Side-chain substitutions in a minibinder against a helix-turn-helix protein

Our target was a helix-turn-helix conjugative transposon-like domain-containing protein, or possibly one domain of it: MKQLFKKPSYYLISSAMDGNEKAIEKLLAFYDPYISKCCLRSLYDEYGNVYIVVDMELKGRIREALIKMILGFDIEDMNLEPEE

Our starting design was a minibinder of 93 residues: MSEKEEKERVAKLAEEFKKEFEKSKAEILKEAKEEGRTDKSSIISDILTDFLDRYLKFTQNKKLPRKIRKMLLAVFQDFLDELFEEAEEFMEQ

A model of the two together, with the target as the first chain:
Amino acid sequence: MKQLFKKPSYYLISSAMDGNEKAIEKLLAFYDPYISKCCLRSLYDEYGNVYIVVDMELKGRIREALIKMILGFDIEDMNLEPEE
Amino acid sequence: MSEKEEKERVAKLAEEFKKEFEKSKAEILKEAKEEGRTDKSSIISDILTDFLDRYLKFTQNKKLPRKIRKMLLAVFQDFLDELFEEAEEFMEQ
């Protein structure tokens, strides 16, 4: 099995779980391409042209769930304060 | 609690969660097939969202200490990597 995606370190995960904004951004950036691949769909315009696009509603739902998982609370209550 | 005991607790929690998620994943796939769903990205999004929401509820319901939650999330990266690999293969079928 290949685990060569430069998995986020324990330190990065720990920092993100403590609410560090930069750590959260890095963790989300790591998963962003994987999430986007899972959200591809065909979009047809009024002329019948086909575009392969990221379904931003699906991506937003997955991204929100990931943030909630990292912080362990509802995203509406997310407050990214520095840890002492 | 010793570091060995903490790692064993985390391993048991991870196994328990994986069993619960695999059951839910199978149900989602079964329902999608029965309903004739053909939008693969929508199906995968349901599965990924279920994985993440279920993990959150799992840790909240067990009221896991912060240290254990950090250790558990680090272990779950492997599950998430595997899930993304499965999702990619599913999209390519």

The site was mostly helical, with nonpolar target residues such as Ile13, Met17, Ile62 and Met69 alongside the charged Lys7, Asp18, Lys37 and Arg41. The binder met it with its second and third helices. Every structure and binding outcome here was predicted by computer, and none was measured. Each variant was built on, and compared with, the best one so far, which I'll call the working design.

The first variant changed Phe84 to Val in the binder's third helix, where the ring lay against target Tyr31, Tyr34, Ile35 and Cys38. Predicted affinity was lower than the working design's. The model could not place this variant reliably, so we can only infer that valine was too small to cover the patch.

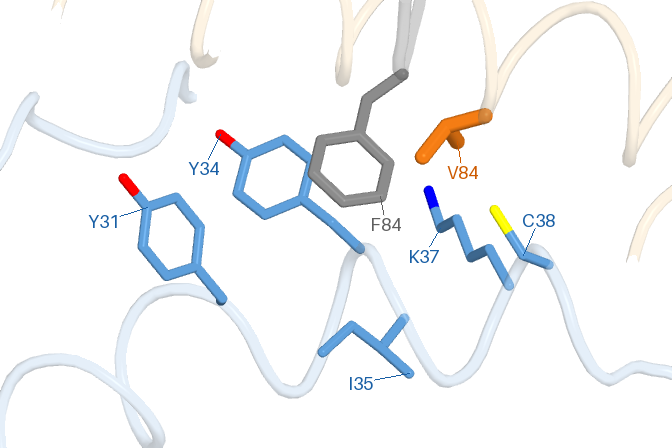
Phe84 to Val, with the old side chain gray, the new one orange, and target Tyr31, Tyr34, Ile35, Lys37 and Cys38 blue. Dashes in these pictures mark polar contacts in a single prediction; the text counts only contacts that most of the models share.

Next came Ile44 to Ala in the second helix, where isoleucine rested on target Cys38. Per the model, binding moved sharply upward, and this became the working design. Alanine only grazed that cysteine, but binder Ser45 now packed against it, and both Ser41 and Ser45 gained hydrogen bonds to target Arg41. Removing bulk probably let the helix settle more snugly.

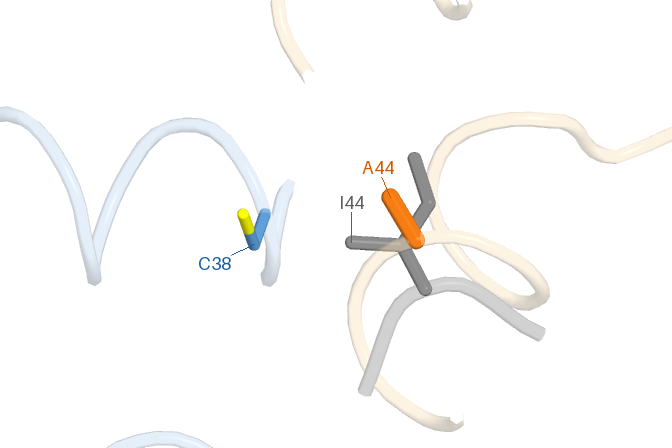
Ile44 to Ala, beside target Cys38.

Further along that helix, Leu56 to Ala replaced a side chain touching target Lys68 and Phe73. The prediction flagged a loss of affinity. Alanine kept no consistent contact, and both serine hydrogen bonds to target Arg41 disappeared. This position apparently needed leucine's reach.

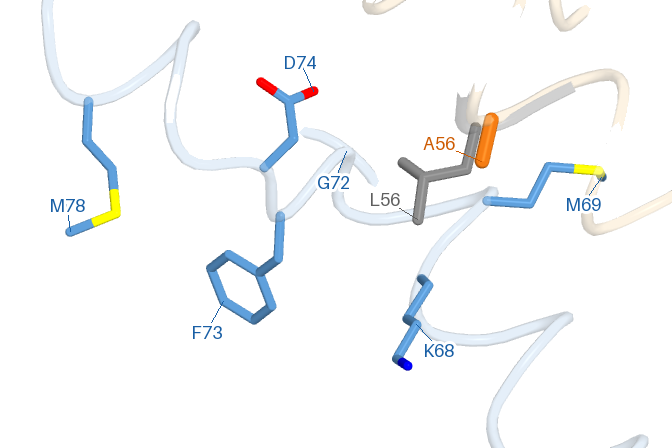
Leu56 to Ala, near target Lys68, Gly72 and Phe73.

One variant combined Ser45 to Asp, Lys70 to Tyr and Gln77 to Ile. On the target, the serine had contacted Cys38 and Arg41, the lysine Ser14, Met17 and Asp18, and the glutamine Lys7, Pro8 and Ile13. The model's call was greatly weakened binding. All three replacements found packing partners, but the hydrogen bonds to target Arg41, Ser14 and the Pro8 backbone were gone, as was the salt bridge to Asp18. Those polar losses may explain the result, though no single substitution can be blamed.

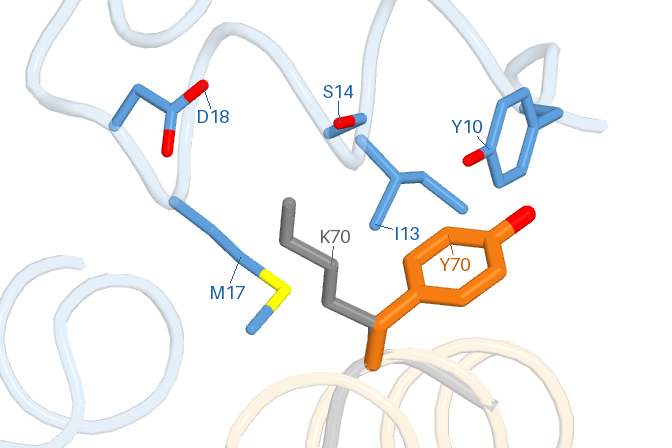
Lys70 to Tyr, near target Tyr10, Ser14, Met17 and Asp18.

Then came Gln77 to Phe, at the third-helix position that hydrogen-bonded to the backbone of target Pro8. Following this substitution, the modelled complex showed greatly improved binding, and it was carried forward. The ring nestled among target Ile13, Leu27, Tyr31, Leu66, Met69 and Ile70. Such a greasy pocket probably suited a nonpolar side chain better than an amide.

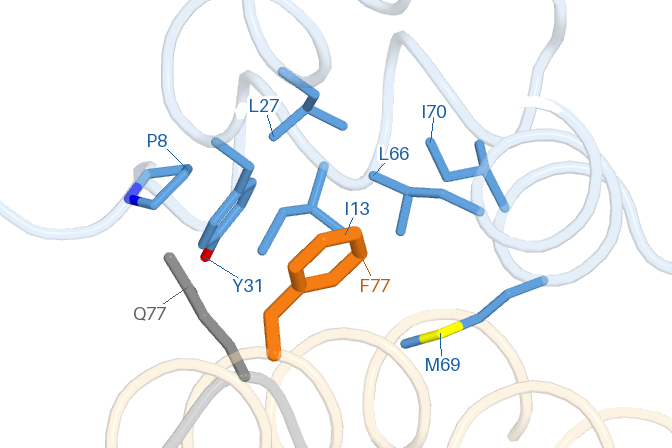
Gln77 to Phe, with target Ile13, Leu27, Tyr31, Leu66, Met69 and Ile70.

Phe77 to Ile, Asp81 to Glu and Glu88 to Arg together altered that pocket residue, a hydrogen-bond partner of target Tyr31 and a salt-bridge partner of target Lys37. Predicted affinity was far lower. Isoleucine reached only target Ile13 and Tyr31, and arginine gave up the bridge to Lys37, although Glu81 gained one to target Lys7. Lost packing and an unfavorable charge were both plausible causes, but this variant could not separate the three changes.

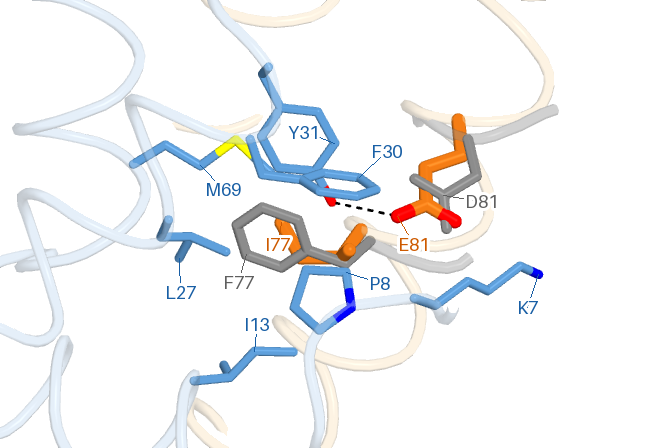
Phe77 to Ile and Asp81 to Glu, near target Lys7, Ile13, Tyr31 and Met69.

Another variant made Ser42 to Asp, Gln60 to Leu and Met71 to Leu. The glutamine had leaned on target Phe73, while the serine and methionine only brushed target Arg41 and Tyr10, respectively. Per the model, binding moved neither up nor down appreciably, so the working design stayed. Asp42 found no stable partner, Leu60 lost target Phe73, and Leu71 settled against target Tyr10, perhaps an even trade.

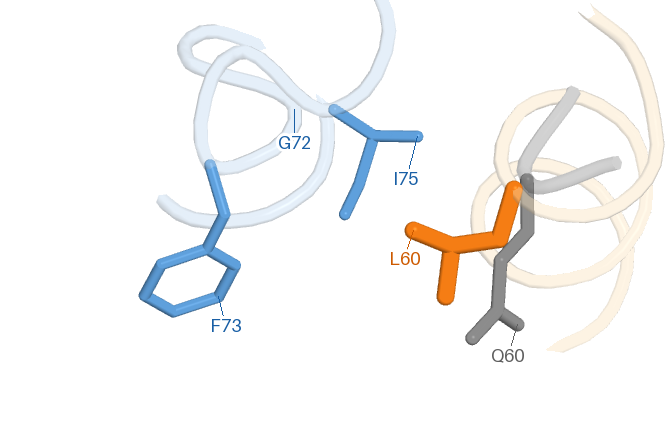
Gln60 to Leu, near target Gly72, Phe73 and Ile75.

In the third helix, Ala74 to Ser changed a small residue lying against target Tyr10. The prediction flagged little change in affinity. Serine kept that contact, suggesting room for a hydroxyl but no particular use for one.

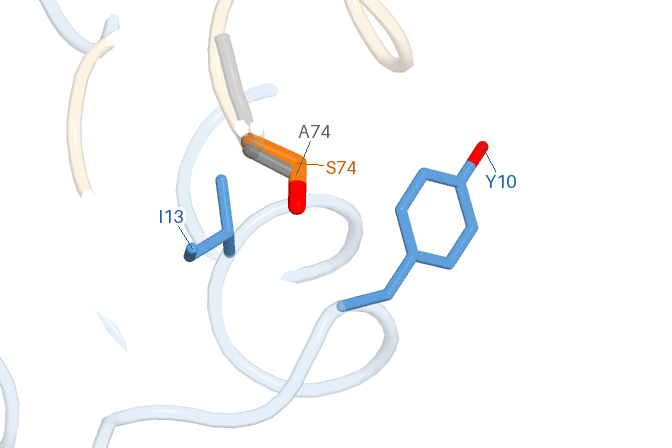
Ala74 to Ser, beside target Tyr10 and Ile13.

Nearby, Arg69 to Ala shortened a side chain resting on target Met17. The model's call was essentially unchanged binding. Alanine still touched that methionine and also met target Phe73, so the long, charged side chain seemed dispensable.

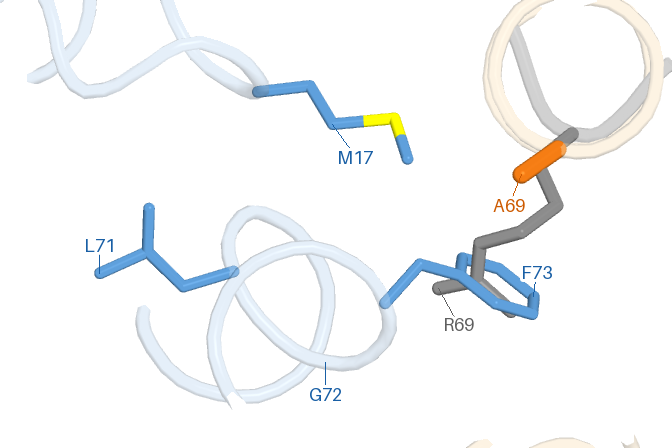
Arg69 to Ala, near target Met17, Leu71 and Phe73.

Ser42 to Asp was then tried alone, where the second helix skimmed target Arg41. Afterward, the modelled complex bound about as well as before. Aspartate did form a salt bridge with the arginine, but the cost of drawing both charges away from water may have offset it.

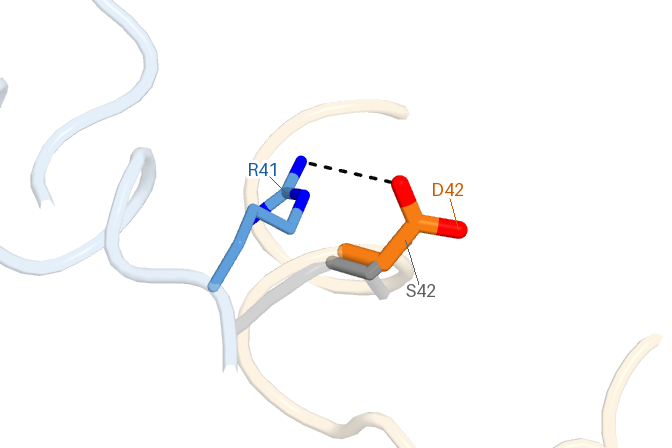
Ser42 to Asp, beside target Arg41.

The next variant joined Ser41 to Ala, Ala74 to Ser and Ala87 to Leu. Ser41 had hydrogen-bonded to target Arg41 and the Leu40 backbone, Ala74 touched target Tyr10, and Ala87 just reached target Cys38. Predicted affinity was lower. Leu87 packed against that cysteine and Ala41 against target Cys39 and Arg41, but the hydrogen bonds from binder positions 41 and 45 vanished. Since Ala74 to Ser alone had been neutral, the lost network was a reasonable, though unproven, suspect.

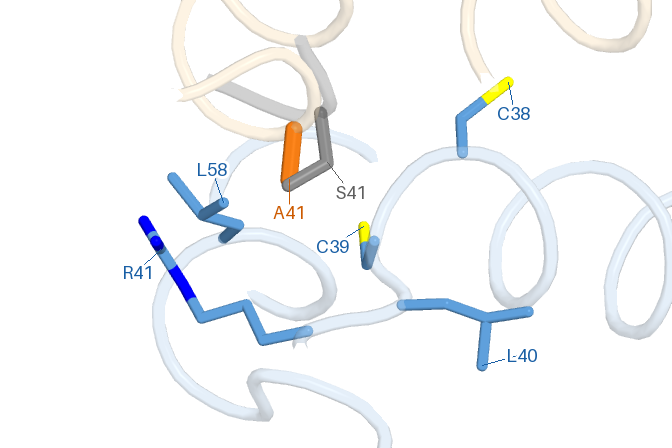
Ser41 to Ala, with the old binder laid onto the new pose, near target Cys38, Cys39, Leu40 and Arg41.

Asp81 to Glu, by itself, lengthened a third-helix residue that touched and hydrogen-bonded to target Tyr31. Per the model, binding moved downward. Glutamate kept both interactions and added a contact with target Lys7, so the contacts did not explain the decline.

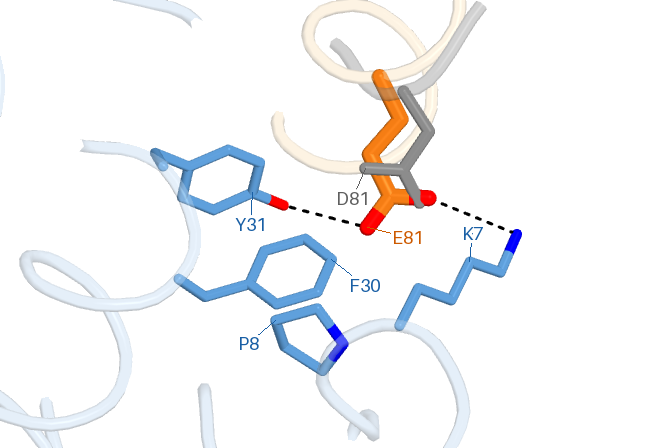
Asp81 to Glu, near target Lys7 and Tyr31.

Thr49 to Leu, Phe76 to Ala and Ala87 to Leu changed three residues with only glancing contacts, to target Ile62, Met69 and Cys38, respectively. The prediction flagged a gain in affinity, and all three entered the working design. From the second helix, Leu49 now lay against target Arg61 and Ile62, while the other two remained marginal. That added nonpolar packing was a plausible cause, though it was never tested alone.

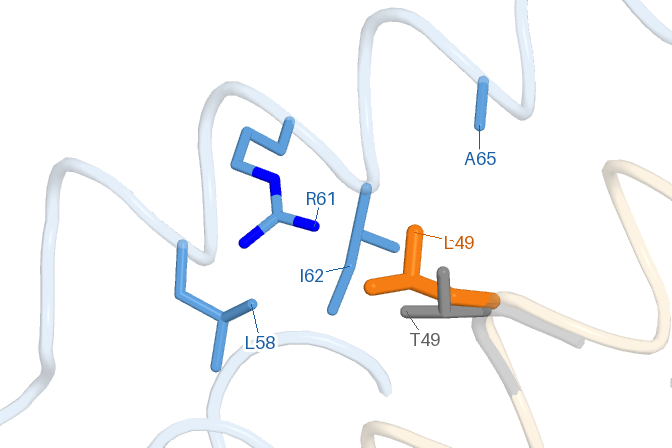
Thr49 to Leu, near target Leu58, Arg61, Ile62 and Ala65.

On this background, Phe77 to Ile alone replaced the ring touching target Ile13, Tyr31, Leu66, Met69 and Ile70. The model's call was roughly unchanged binding, and phenylalanine stayed. Isoleucine retained only target Ile13, so the contacts did not account for this tolerance. Nonpolar character may have mattered more than the ring itself, at least in this design.

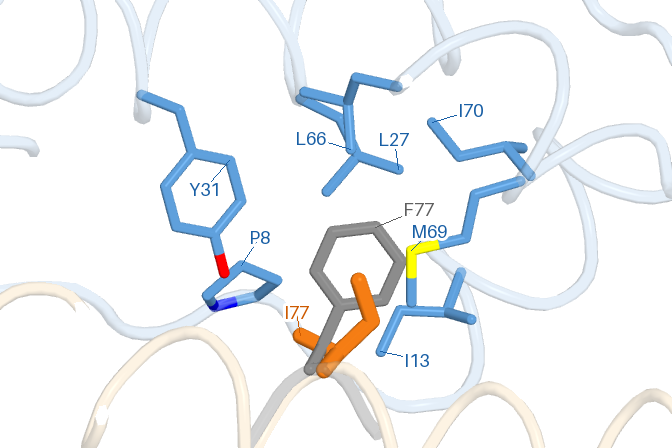
Phe77 to Ile, with target Ile13, Tyr31, Leu66, Met69 and Ile70.

Ser42 to Arg returned to the position that lightly touched target Arg41. Following it, the modelled complex showed much the same binding. Two positive charges now sat close together, but flexible side chains and water may have softened the repulsion. Neither charge had made much difference here.

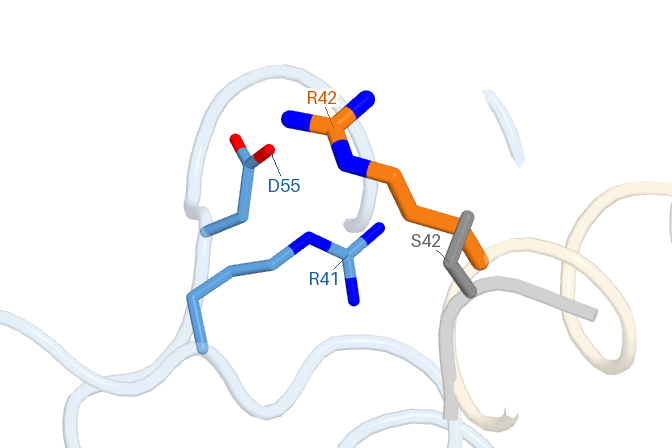
Ser42 to Arg, near target Arg41 and Asp55.

Arg69 to Val replaced a residue that touched target Met17 and, by now, hydrogen-bonded to the backbone of target Leu71. Predicted affinity was similar. Valine lost the hydrogen bond but, like alanine, kept the methionine contact, which seemed to be enough.

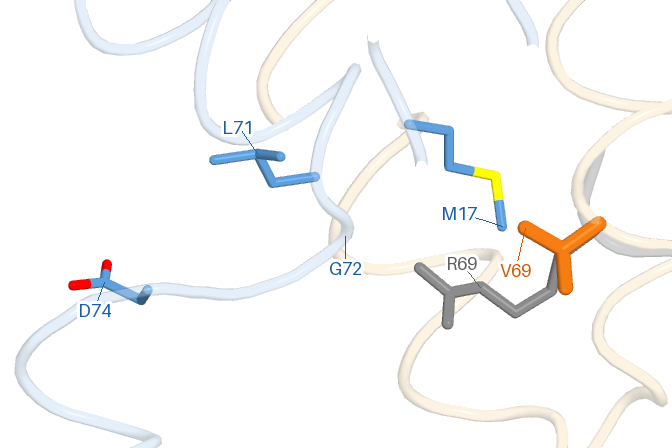
Arg69 to Val, near target Met17 and Leu71.

Ser41 to Gln, Leu52 to Ala and Leu73 to Asn spanned both helices. On the target, the serine had bonded to Leu40 and Arg41, the first leucine touched Ala65 and Leu66, and the second touched Ile13, Met17, Met69 and Ile70. Per the model, binding moved downward. Gln41 lost both hydrogen bonds, Ala52 kept only target Ala65, and Asn73 packed only against target Met17, though it bonded to the Ile70 backbone. Thinner nonpolar packing and the missing serine bonds could each have contributed.

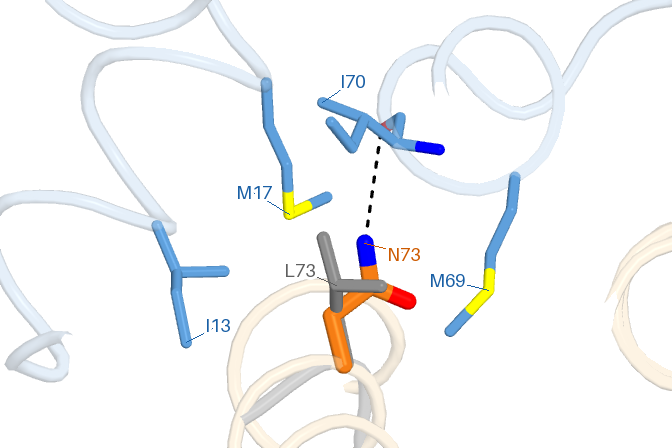
Leu73 to Asn, with target Ile13, Met17, Met69 and Ile70.

In the third helix, Arg66 to Lys changed a residue that formed a salt bridge with target Asp18, touched target Met17 and hydrogen-bonded to its backbone. The prediction flagged no real change in affinity. Lysine lost the hydrogen bond but kept the other contacts, suggesting that either positive side chain would serve.

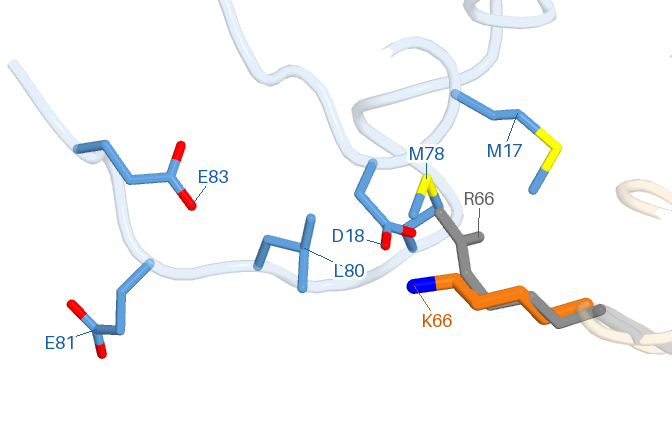
Arg66 to Lys, near target Met17 and Asp18.

The best design overall carried Ile44 to Ala, Thr49 to Leu, Phe76 to Ala, Gln77 to Phe and Ala87 to Leu, and was predicted to bind far better than the start, with a confidently modelled interface. Its sequence was: MSEKEEKERVAKLAEEFKKEFEKSKAEILKEAKEEGRTDKSSIASDILLDFLDRYLKFTQNKKLPRKIRKMLLAVAFDFLDELFEELEEFMEQ

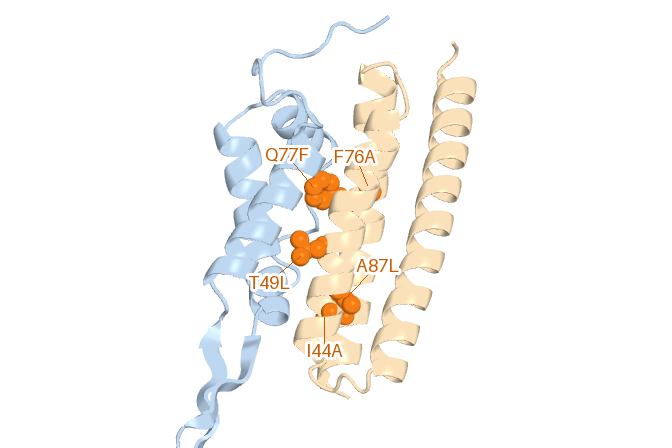
The final complex, with the target pale blue, the binder pale orange, and side chains that differ from the start as orange spheres.

So what did this target want from a binder? The predictions most clearly favored a small residue at binder position 44, beside target Cys38, and a sizeable nonpolar one at 77, facing target Ile13 and Tyr31. They favored keeping Leu56, Asp81 and Phe84. Less directly, combined variants supported leucines at 49, 52 and 73, serines at 41 and 45 for target Arg41, and Lys70 and Glu88 opposite target Asp18 and Lys37. Binder positions 42, 66, 69 and 74 tolerated the single substitutions tried. The predictions argued against bulk at 44, shrinking 56 or 84, lengthening Asp81, and trading established polar contacts for extra packing.